The target, a CoA-binding domain-containing protein from Leptospira: MNVADSEIKSLLTSYQNITVYGLSNDPSKPSHYVPVYIRDKGWGVVGTYPKEHSVGGFTIYKSLKDVPKENRKFIDVFRSSDKIPEVIDEILSLGGTEVIWLQLGIYHPEAEKKAEEAGIRVVSNRCLIIEHRNYF

The starting design, a 75-residue minibinder: QNLTPAQYARQMMARMREMKRKIEQGSPAAMREFRQAMRNGEIRKGARYANEENEEEGPAFLPLYVEVFEALKAQ

Predicted complex (target, then binder):
């Protein structure tokens, strides 16, 4: 079961560290300016990107498996909806993730159900900036 | 209405631009309309229908949504 609207504020107060899956070095993309927003609110933010690249102010790992467990309890995903099954399978294979947040425009009901059946809380098709500003 | 997904997304973006303009002018009706569209999922539906893969060009949907929300908060 996806996270209910009434639970969003509680979720955002319970976590202070996230991994951004697909953190971009392009400032015009949500996969860049959303992580910047959340870091500026005092959260610990790291990213993954499959190639060597640098994004100022962020630690970028090549793979989710390289991210310290403390930092991958809450994963904010910026991948197209058709890629979500393989992302969720990767997350499940590693264990330790408690929350998956799929950004605005990203959703995959079957893969989300698989993660939920494994005990992960899933937020789907929501913008982290909008939800955070709405409650804080 | 029998809008295609692409038509729905374009129409939602146009609505958001107009709501932003009216909100900046202090329109209570535009503020109510935007709050309702956020709450009832109309904007999120538009986001699903807009191609959210940001590779082709920074699709203006999310930045526009944030801009309108900021305009509302400034009131």
């Amino acid at each position: 079961m996806n996270v209910a609207d009434s639970e969003i504020k509680s979720l955002l107060t319970s976590y202070q560290n996230i991994t951004v899956y697909g953190l971009s070095n392009d400032p015009s993309k949500p996969s860049h300016y959303v992580p910047v927003y959340i870091r500026d609110k005092g959260w610990g933010v790291v990213g993954t990107y499959p190639k060597e690249h640098s994004v100022g102010g962020f630690t970028i790992y090549k793979s989710l498996k390289d991210v310290p467990k403390e930092n991958r309890k809450f994963i904010d995903v910026f991948r197209s909806s058709d890629k979500i099954p393989e992302v969720i399978d990767e997350i499940l294979s590693l264990g330790g993730t408690e929350v998956i947040w799929l950004q605005l425009g990203i959703y995959h009901p079957e893969a989300e159900k698989k993660a939920e059946e494994a005990g992960i809380r899933v937020v789907s098709n929501r913008c982290l900036i909008i939800e955070h500003r709405n409650y804080f | 209405q029998n809008l295609t997904p692409a038509q729905y997304a374009r129409q939602m973006m146009a609505r958001m631009r107009e709501m932003k303009r009216k909100i900046e002018q202090g329109s209570p009706a535009a503020m109510r309309e935007f709050r309702q569209a956020m709450r009832n999922g109309e904007i999120r539906k538009g986001a699903r229908y807009a191609n959210e893969e940001n590779e082709e060009e920074g699709p203006a949907f999310l930045p526009l949504y944030v801009e309108v929300f900021e305009a509302l908060k400034a009131q």

The site combined target loops (S28 to P30, Q103 to Y107, N125 to C127) with helical residues including Y33, I129, I130, R133 and N134. It offered nonpolar surface at P30, L104 and I130, and positive charge at K29, R126 and R133. Every structure and binding outcome here came from computation, and none from experiment.

In the starting design, the first reference, binder helix 3 laid R44, A47 and R48 across the target's L104 and N125 loops. On binder helix 4, L62, Y65, V66 and F69 covered the nonpolar surface, P63 met target Y33, and E70 paired with target R133.

Mutant 1 changed L to H at position 62 and came out far behind in the prediction. Binder L62 had rested against target P30, L104 and C127, and with histidine no reliable binding mode was found. A polar ring may have been a poor substitute for leucine in this setting.

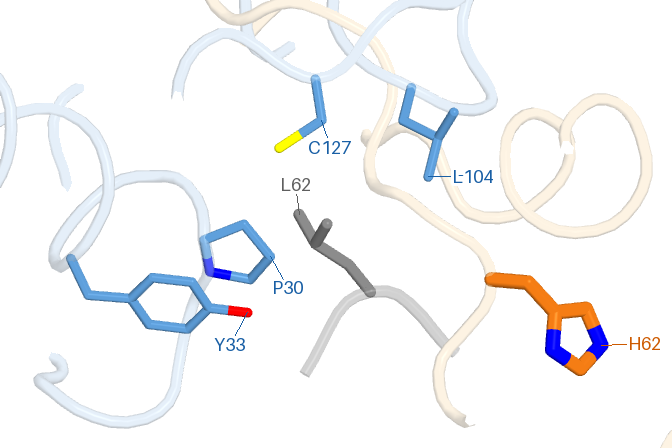
L to H at position 62, overlaid on the reference pose, with the old side chain gray, the new one orange, and target P30, Y33, L104 and C127 blue. These views use one predicted model apiece and draw its polar contacts as dashes; the text counts only contacts that most of the models share.

Mutant 2 combined A to E at position 60 with L to H at position 62, and predicted binding was greatly reduced. Binder A60 had made no lasting contact with the target. An acid there did not rescue the histidine, and the binder's placement was again uncertain.

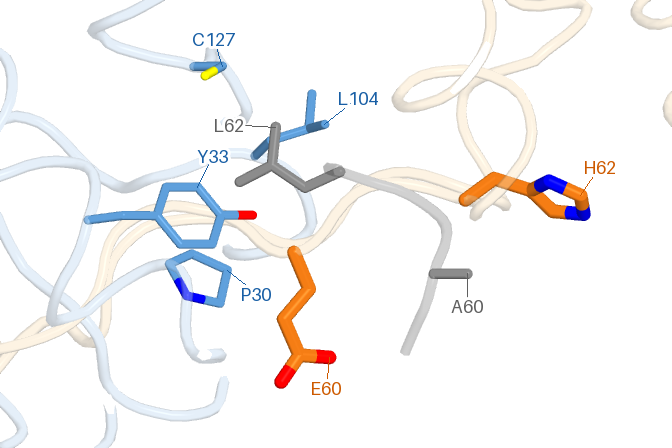
A to E at position 60 and L to H at position 62, overlaid on the reference pose near target P30, Y33, L104 and C127.

Mutant 3, E to D at position 55 with E to R at position 70, came out about level in the prediction. Binder position 55 had no steady contact either way, while R70 gave up the salt bridge to target R133 and only grazed Y33. The binder shifted, and new contacts, including a hydrogen bond from its N51 to target S81, may have offset the loss.

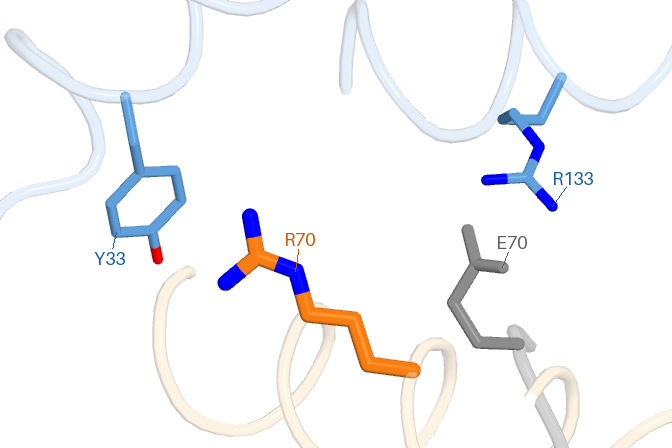
E to R at position 70, with target Y33 and R133.

Mutant 4 changed R to K at position 44 and was expected to be a weaker binder. Binder R44 had lain against target L104, N125 and R126, with a backbone hydrogen bond to N125. Lysine kept the charge but gave no dependable pose, suggesting that charge alone was not what this position supplied.

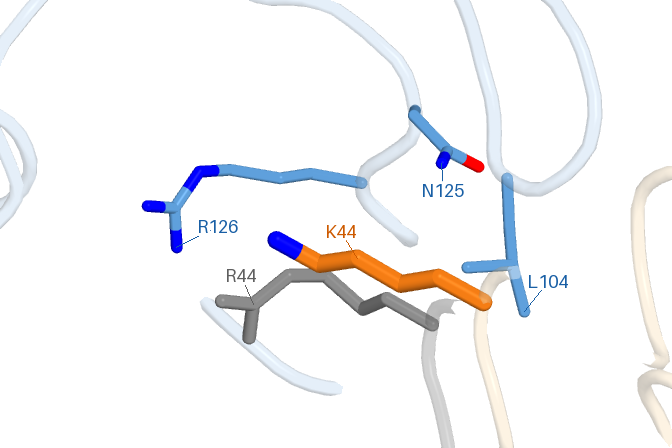
R to K at position 44, with target L104, N125 and R126.

Mutant 5 paired R to Q at position 44 with L to H at position 62, and predicted binding was reduced. Both original side chains had touched target L104. The mutant could not be placed reliably, so the effects of the edits could not be separated.

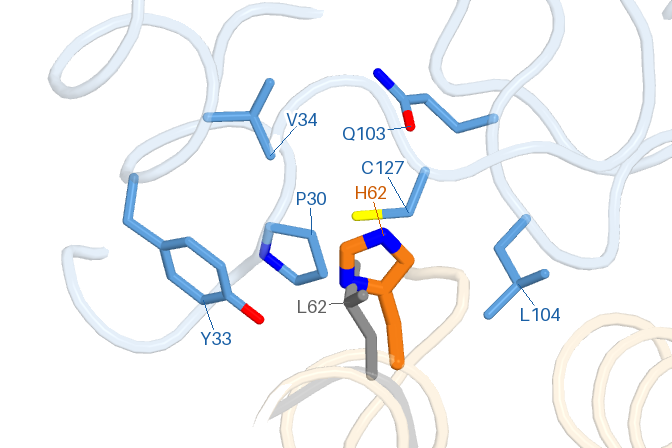
L to H at position 62, among target P30, Y33, Q103, L104 and C127.

Mutant 6, P to D at position 59 with L to H at position 62, came out far ahead in the prediction. Binder H62 took over leucine's contacts with target P30, L104 and C127. D59 brushed target K29, where proline had made no steady contact, and binder K73 reached target R133. Since histidine alone had fared badly, D59 made the difference in this pairing, perhaps by suiting the nearby positive charge or altering the early part of helix 4. Whether histidine then offered more than leucine was untested. This mutant became the reference.

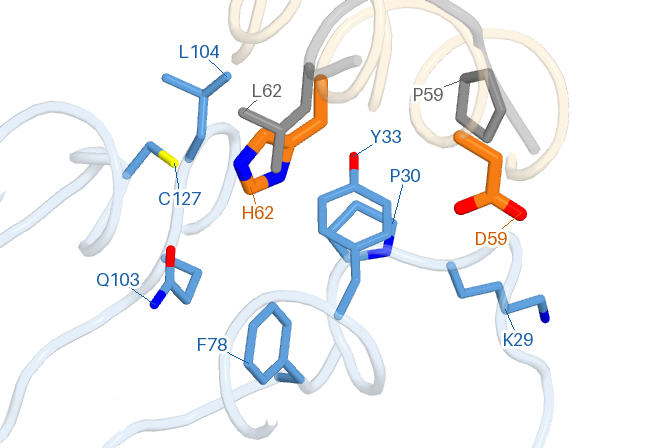
P to D at position 59 and L to H at position 62, with target K29, P30, L104 and C127.

Mutant 7 carried N to Q at position 51 and F to Y at position 69, and left predicted binding essentially unchanged. Binder Q51 still touched target G105 but lost asparagine's hydrogen bonds to the L104 and G105 backbone. Binder Y69 added a hydrogen bond to the backbone of target N134, so gain and loss may have cancelled, or both may have been minor.

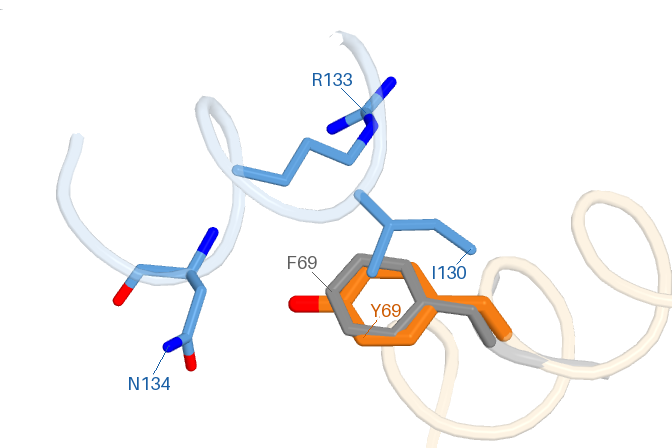
F to Y at position 69, with target I130, R133 and N134.

Mutant 8, R to N at position 44 with F to I at position 69, was expected to be a much weaker binder. Binder R44 had leaned on target N125 and R126, and F69 on target I130 and R133. Shorter side chains may have loosened both patches, though there was no trustworthy pose to confirm it.

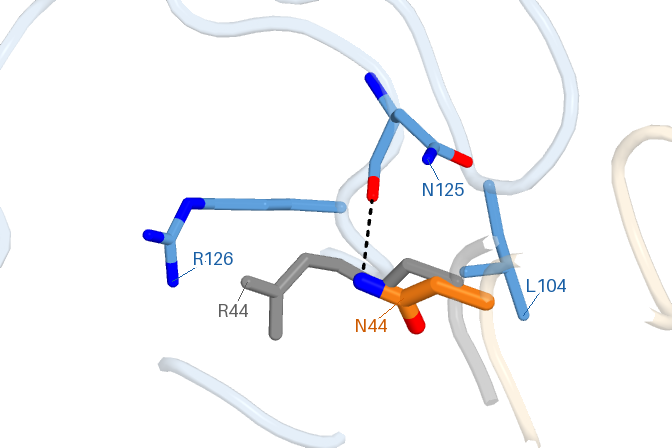
R to N at position 44, with target L104, N125 and R126.

Mutant 9 changed K to Q at position 45 and R to N at position 48, and fell far behind in the prediction. Binder K45 had only skimmed target N125, whereas R48 had lain against Y107 and N125. Losing arginine's reach seemed the likelier cause, but the edits were not tried separately and the pose was unresolved.

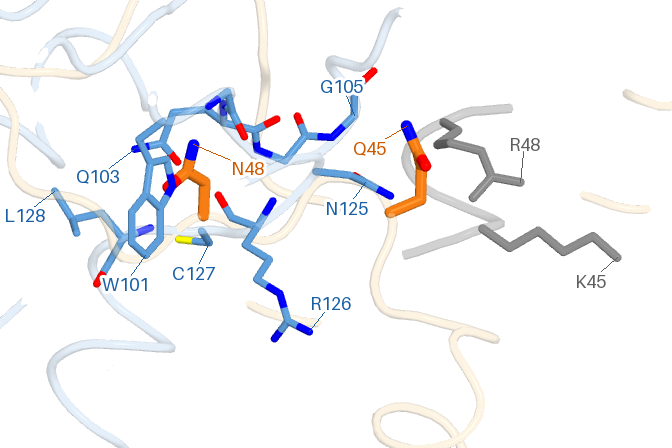
K to Q at position 45 and R to N at position 48, overlaid on the reference pose beside target W101 to G105 and N125 to L128.

In mutant 10, E to V at position 57 with F to Y at position 69, predicted binding was improved. Binder Y69 kept the ring's contacts with target I130 and R133 and hydrogen-bonded to the N134 backbone, as its added hydroxyl allowed. Binder position 57 had no steady contact before or after, but an indirect effect remained possible, so neither edit earned sole credit. Both were carried into the new reference.

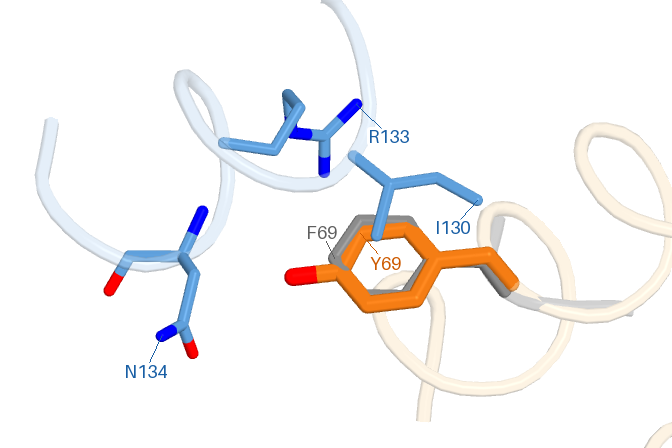
F to Y at position 69, beside target I130, R133 and N134.

Mutant 11 changed P to R at position 63 and was expected to be a much stronger binder. Proline had sat against target P30 and Y33. Binder R63 instead made a hydrogen bond to the backbone of target S28 and, through its own backbone, another to Y33. Binder D59 also settled against target P30, and V66 against target I130. Proline has no backbone NH to donate, so its removal could have mattered more than the arrival of arginine. This became the reference.

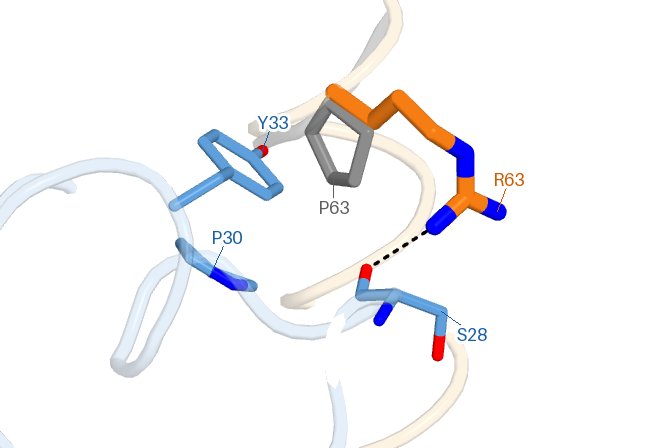
P to R at position 63, with target S28, P30 and Y33.

Mutant 12, E to Y at position 55 with E to I at position 70, came out behind in the prediction. In the reference, these glutamates formed salt bridges with target K29 and R133, respectively. Binder Y55 lay against target R79 and S80 instead, and I70 found no steady partner. The new packing apparently did not repay the lost charge pairing.

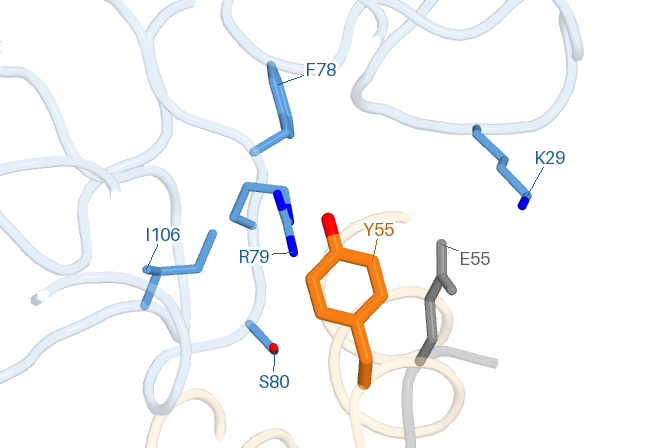
E to Y at position 55, with target K29, R79 and S80.

Mutant 13 combined R to H at position 44 with R to L at position 63, and predicted binding stayed about the same. Contacts with target R126 and S28 disappeared, but binder H44 and L63 kept their backbone hydrogen bonds to target N125 and Y33. The main chain seemed to do much of the work here, although the earlier lysine showed that position 44 did not accept just any side chain.

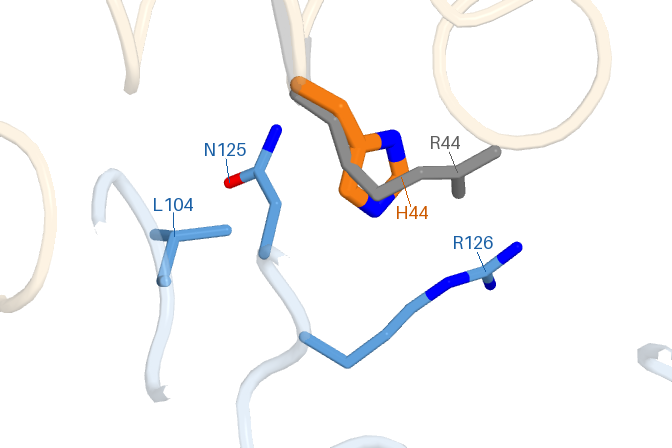
R to H at position 44, with target L104, N125 and R126.

With E to W at position 52 and H to V at position 62, mutant 14 had sharply reduced predicted binding. Binder E52 had hydrogen-bonded to target Y107, while tryptophan made no lasting contact. Binder V62 touched target P30 and L104 but fell short of C127. Either loss could have been responsible.

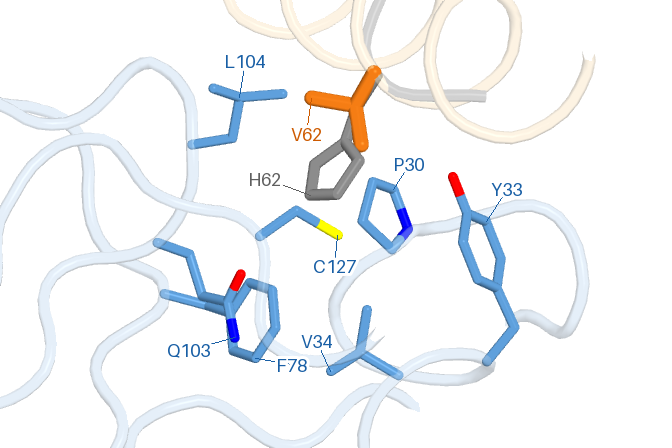
H to V at position 62, among target P30, Y33, L104 and C127.

Mutant 15, N to Q at position 51 with Y to F at position 69, was expected to bind about as well as the reference. Hydrogen bonds to the backbone of target G105 and N134 were lost, while packing against G105, I130 and R133 remained. This suggested that neither bond was essential, and cautioned against crediting the tyrosine hydroxyl for mutant 10.

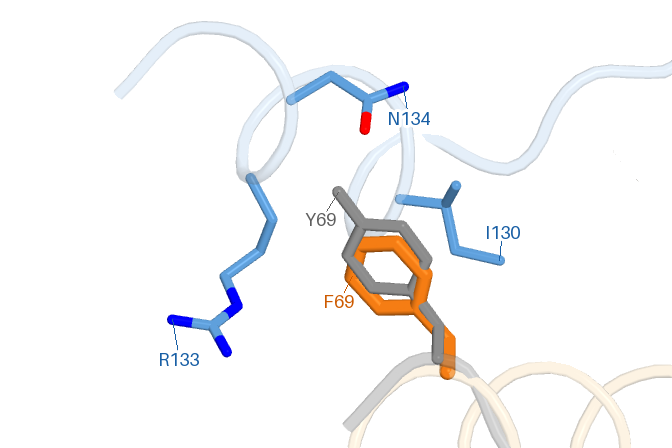
Y to F at position 69, with target I130, R133 and N134.

Mutant 16 changed R to Q at position 63 and roughly tied with the reference in the prediction. Binder Q63 lost the bond to target S28 but kept its backbone bond to target Y33. That supported the inference that the earlier gain came mainly from replacing proline.

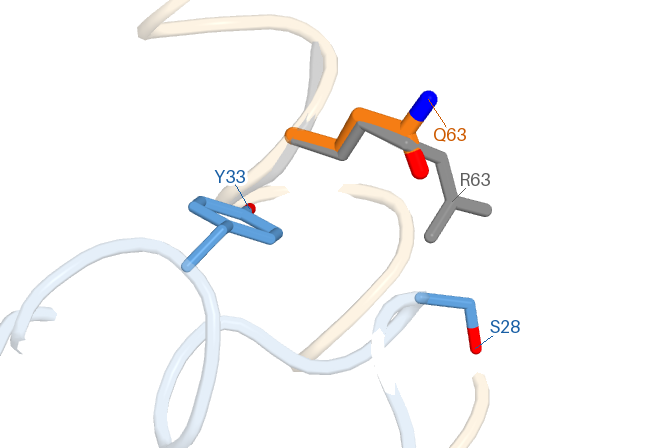
R to Q at position 63, with target S28 and Y33.

Mutant 17 carried H to V at position 62 and V to Y at position 66, and came out far behind in the prediction. Binder V62 again missed target C127, and Y66 kept target I129 but lost I130, perhaps being too bulky for valine's place. The poor showing of both V62 mutants cast suspicion on that short, branched residue, although it was never tested alone.

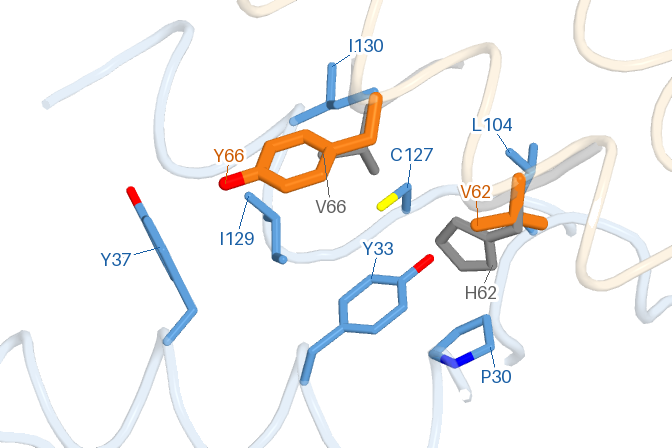
H to V at position 62 and V to Y at position 66, with target P30, L104, C127, I129 and I130.

For mutant 18, K to R at position 45 with N to Q at position 51, predicted binding was about unchanged. Binder position 45 lost only a glancing contact with target N125. Binder Q51 again lay against target G105 without the hydrogen bond, at no evident cost.

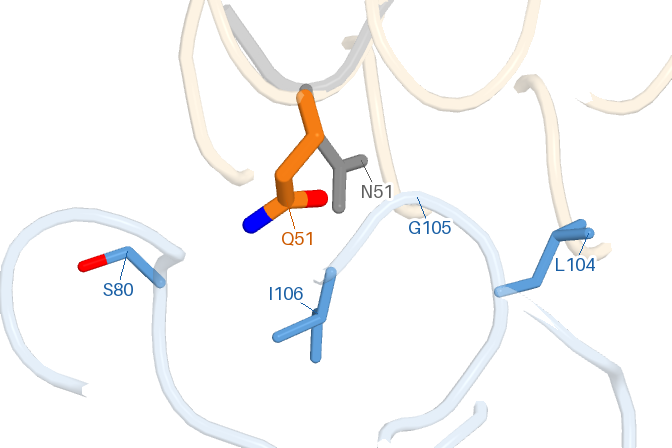
N to Q at position 51, with target S80, L104, G105 and I106.

The best design overall was mutant 11: QNLTPAQYARQMMARMREMKRKIEQGSPAAMREFRQAMRNGEIRKGARYANEENEEVGDAFHRLYVEVYEALKAQ

It carried E to V at position 57, P to D at position 59, L to H at position 62, P to R at position 63 and F to Y at position 69. It came out far ahead of the start in the prediction, with a confidently modelled interface.

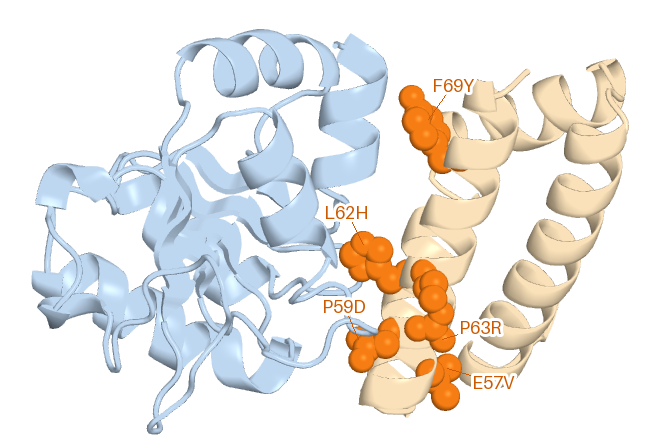
The final complex, with the target pale blue, the binder pale orange and the side chains that differ from the start as orange spheres.

The predictions favored a binder whose helix 4 covered target P30, L104, C127 and I130. That meant a residue at binder position 62 able to reach target C127, an aromatic at 65 (never varied), a compact nonpolar residue at 66, and F or Y at 69. Histidine at 62 was favored only alongside D59. The clearest lesson was at position 63, where R, Q and L all allowed a backbone hydrogen bond to target Y33 that proline lacked.

Around this core, the predictions favored acids at binder positions 55 and 70, facing target K29 and R133, although an early shifted pose tolerated arginine at 70. On helix 3 they favored R or H at 44 against target N125, with R48 and E52 retained beside target Y107, while positions 45 and 51 accepted conservative edits. They disfavored proline at 63 and lysine at 44. On the less certain evidence of paired edits, they also disfavored valine at 62, tyrosine at 66, isoleucine at 69, asparagine at 44 or 48, tryptophan at 52, and replacing both flanking acids with hydrophobic residues.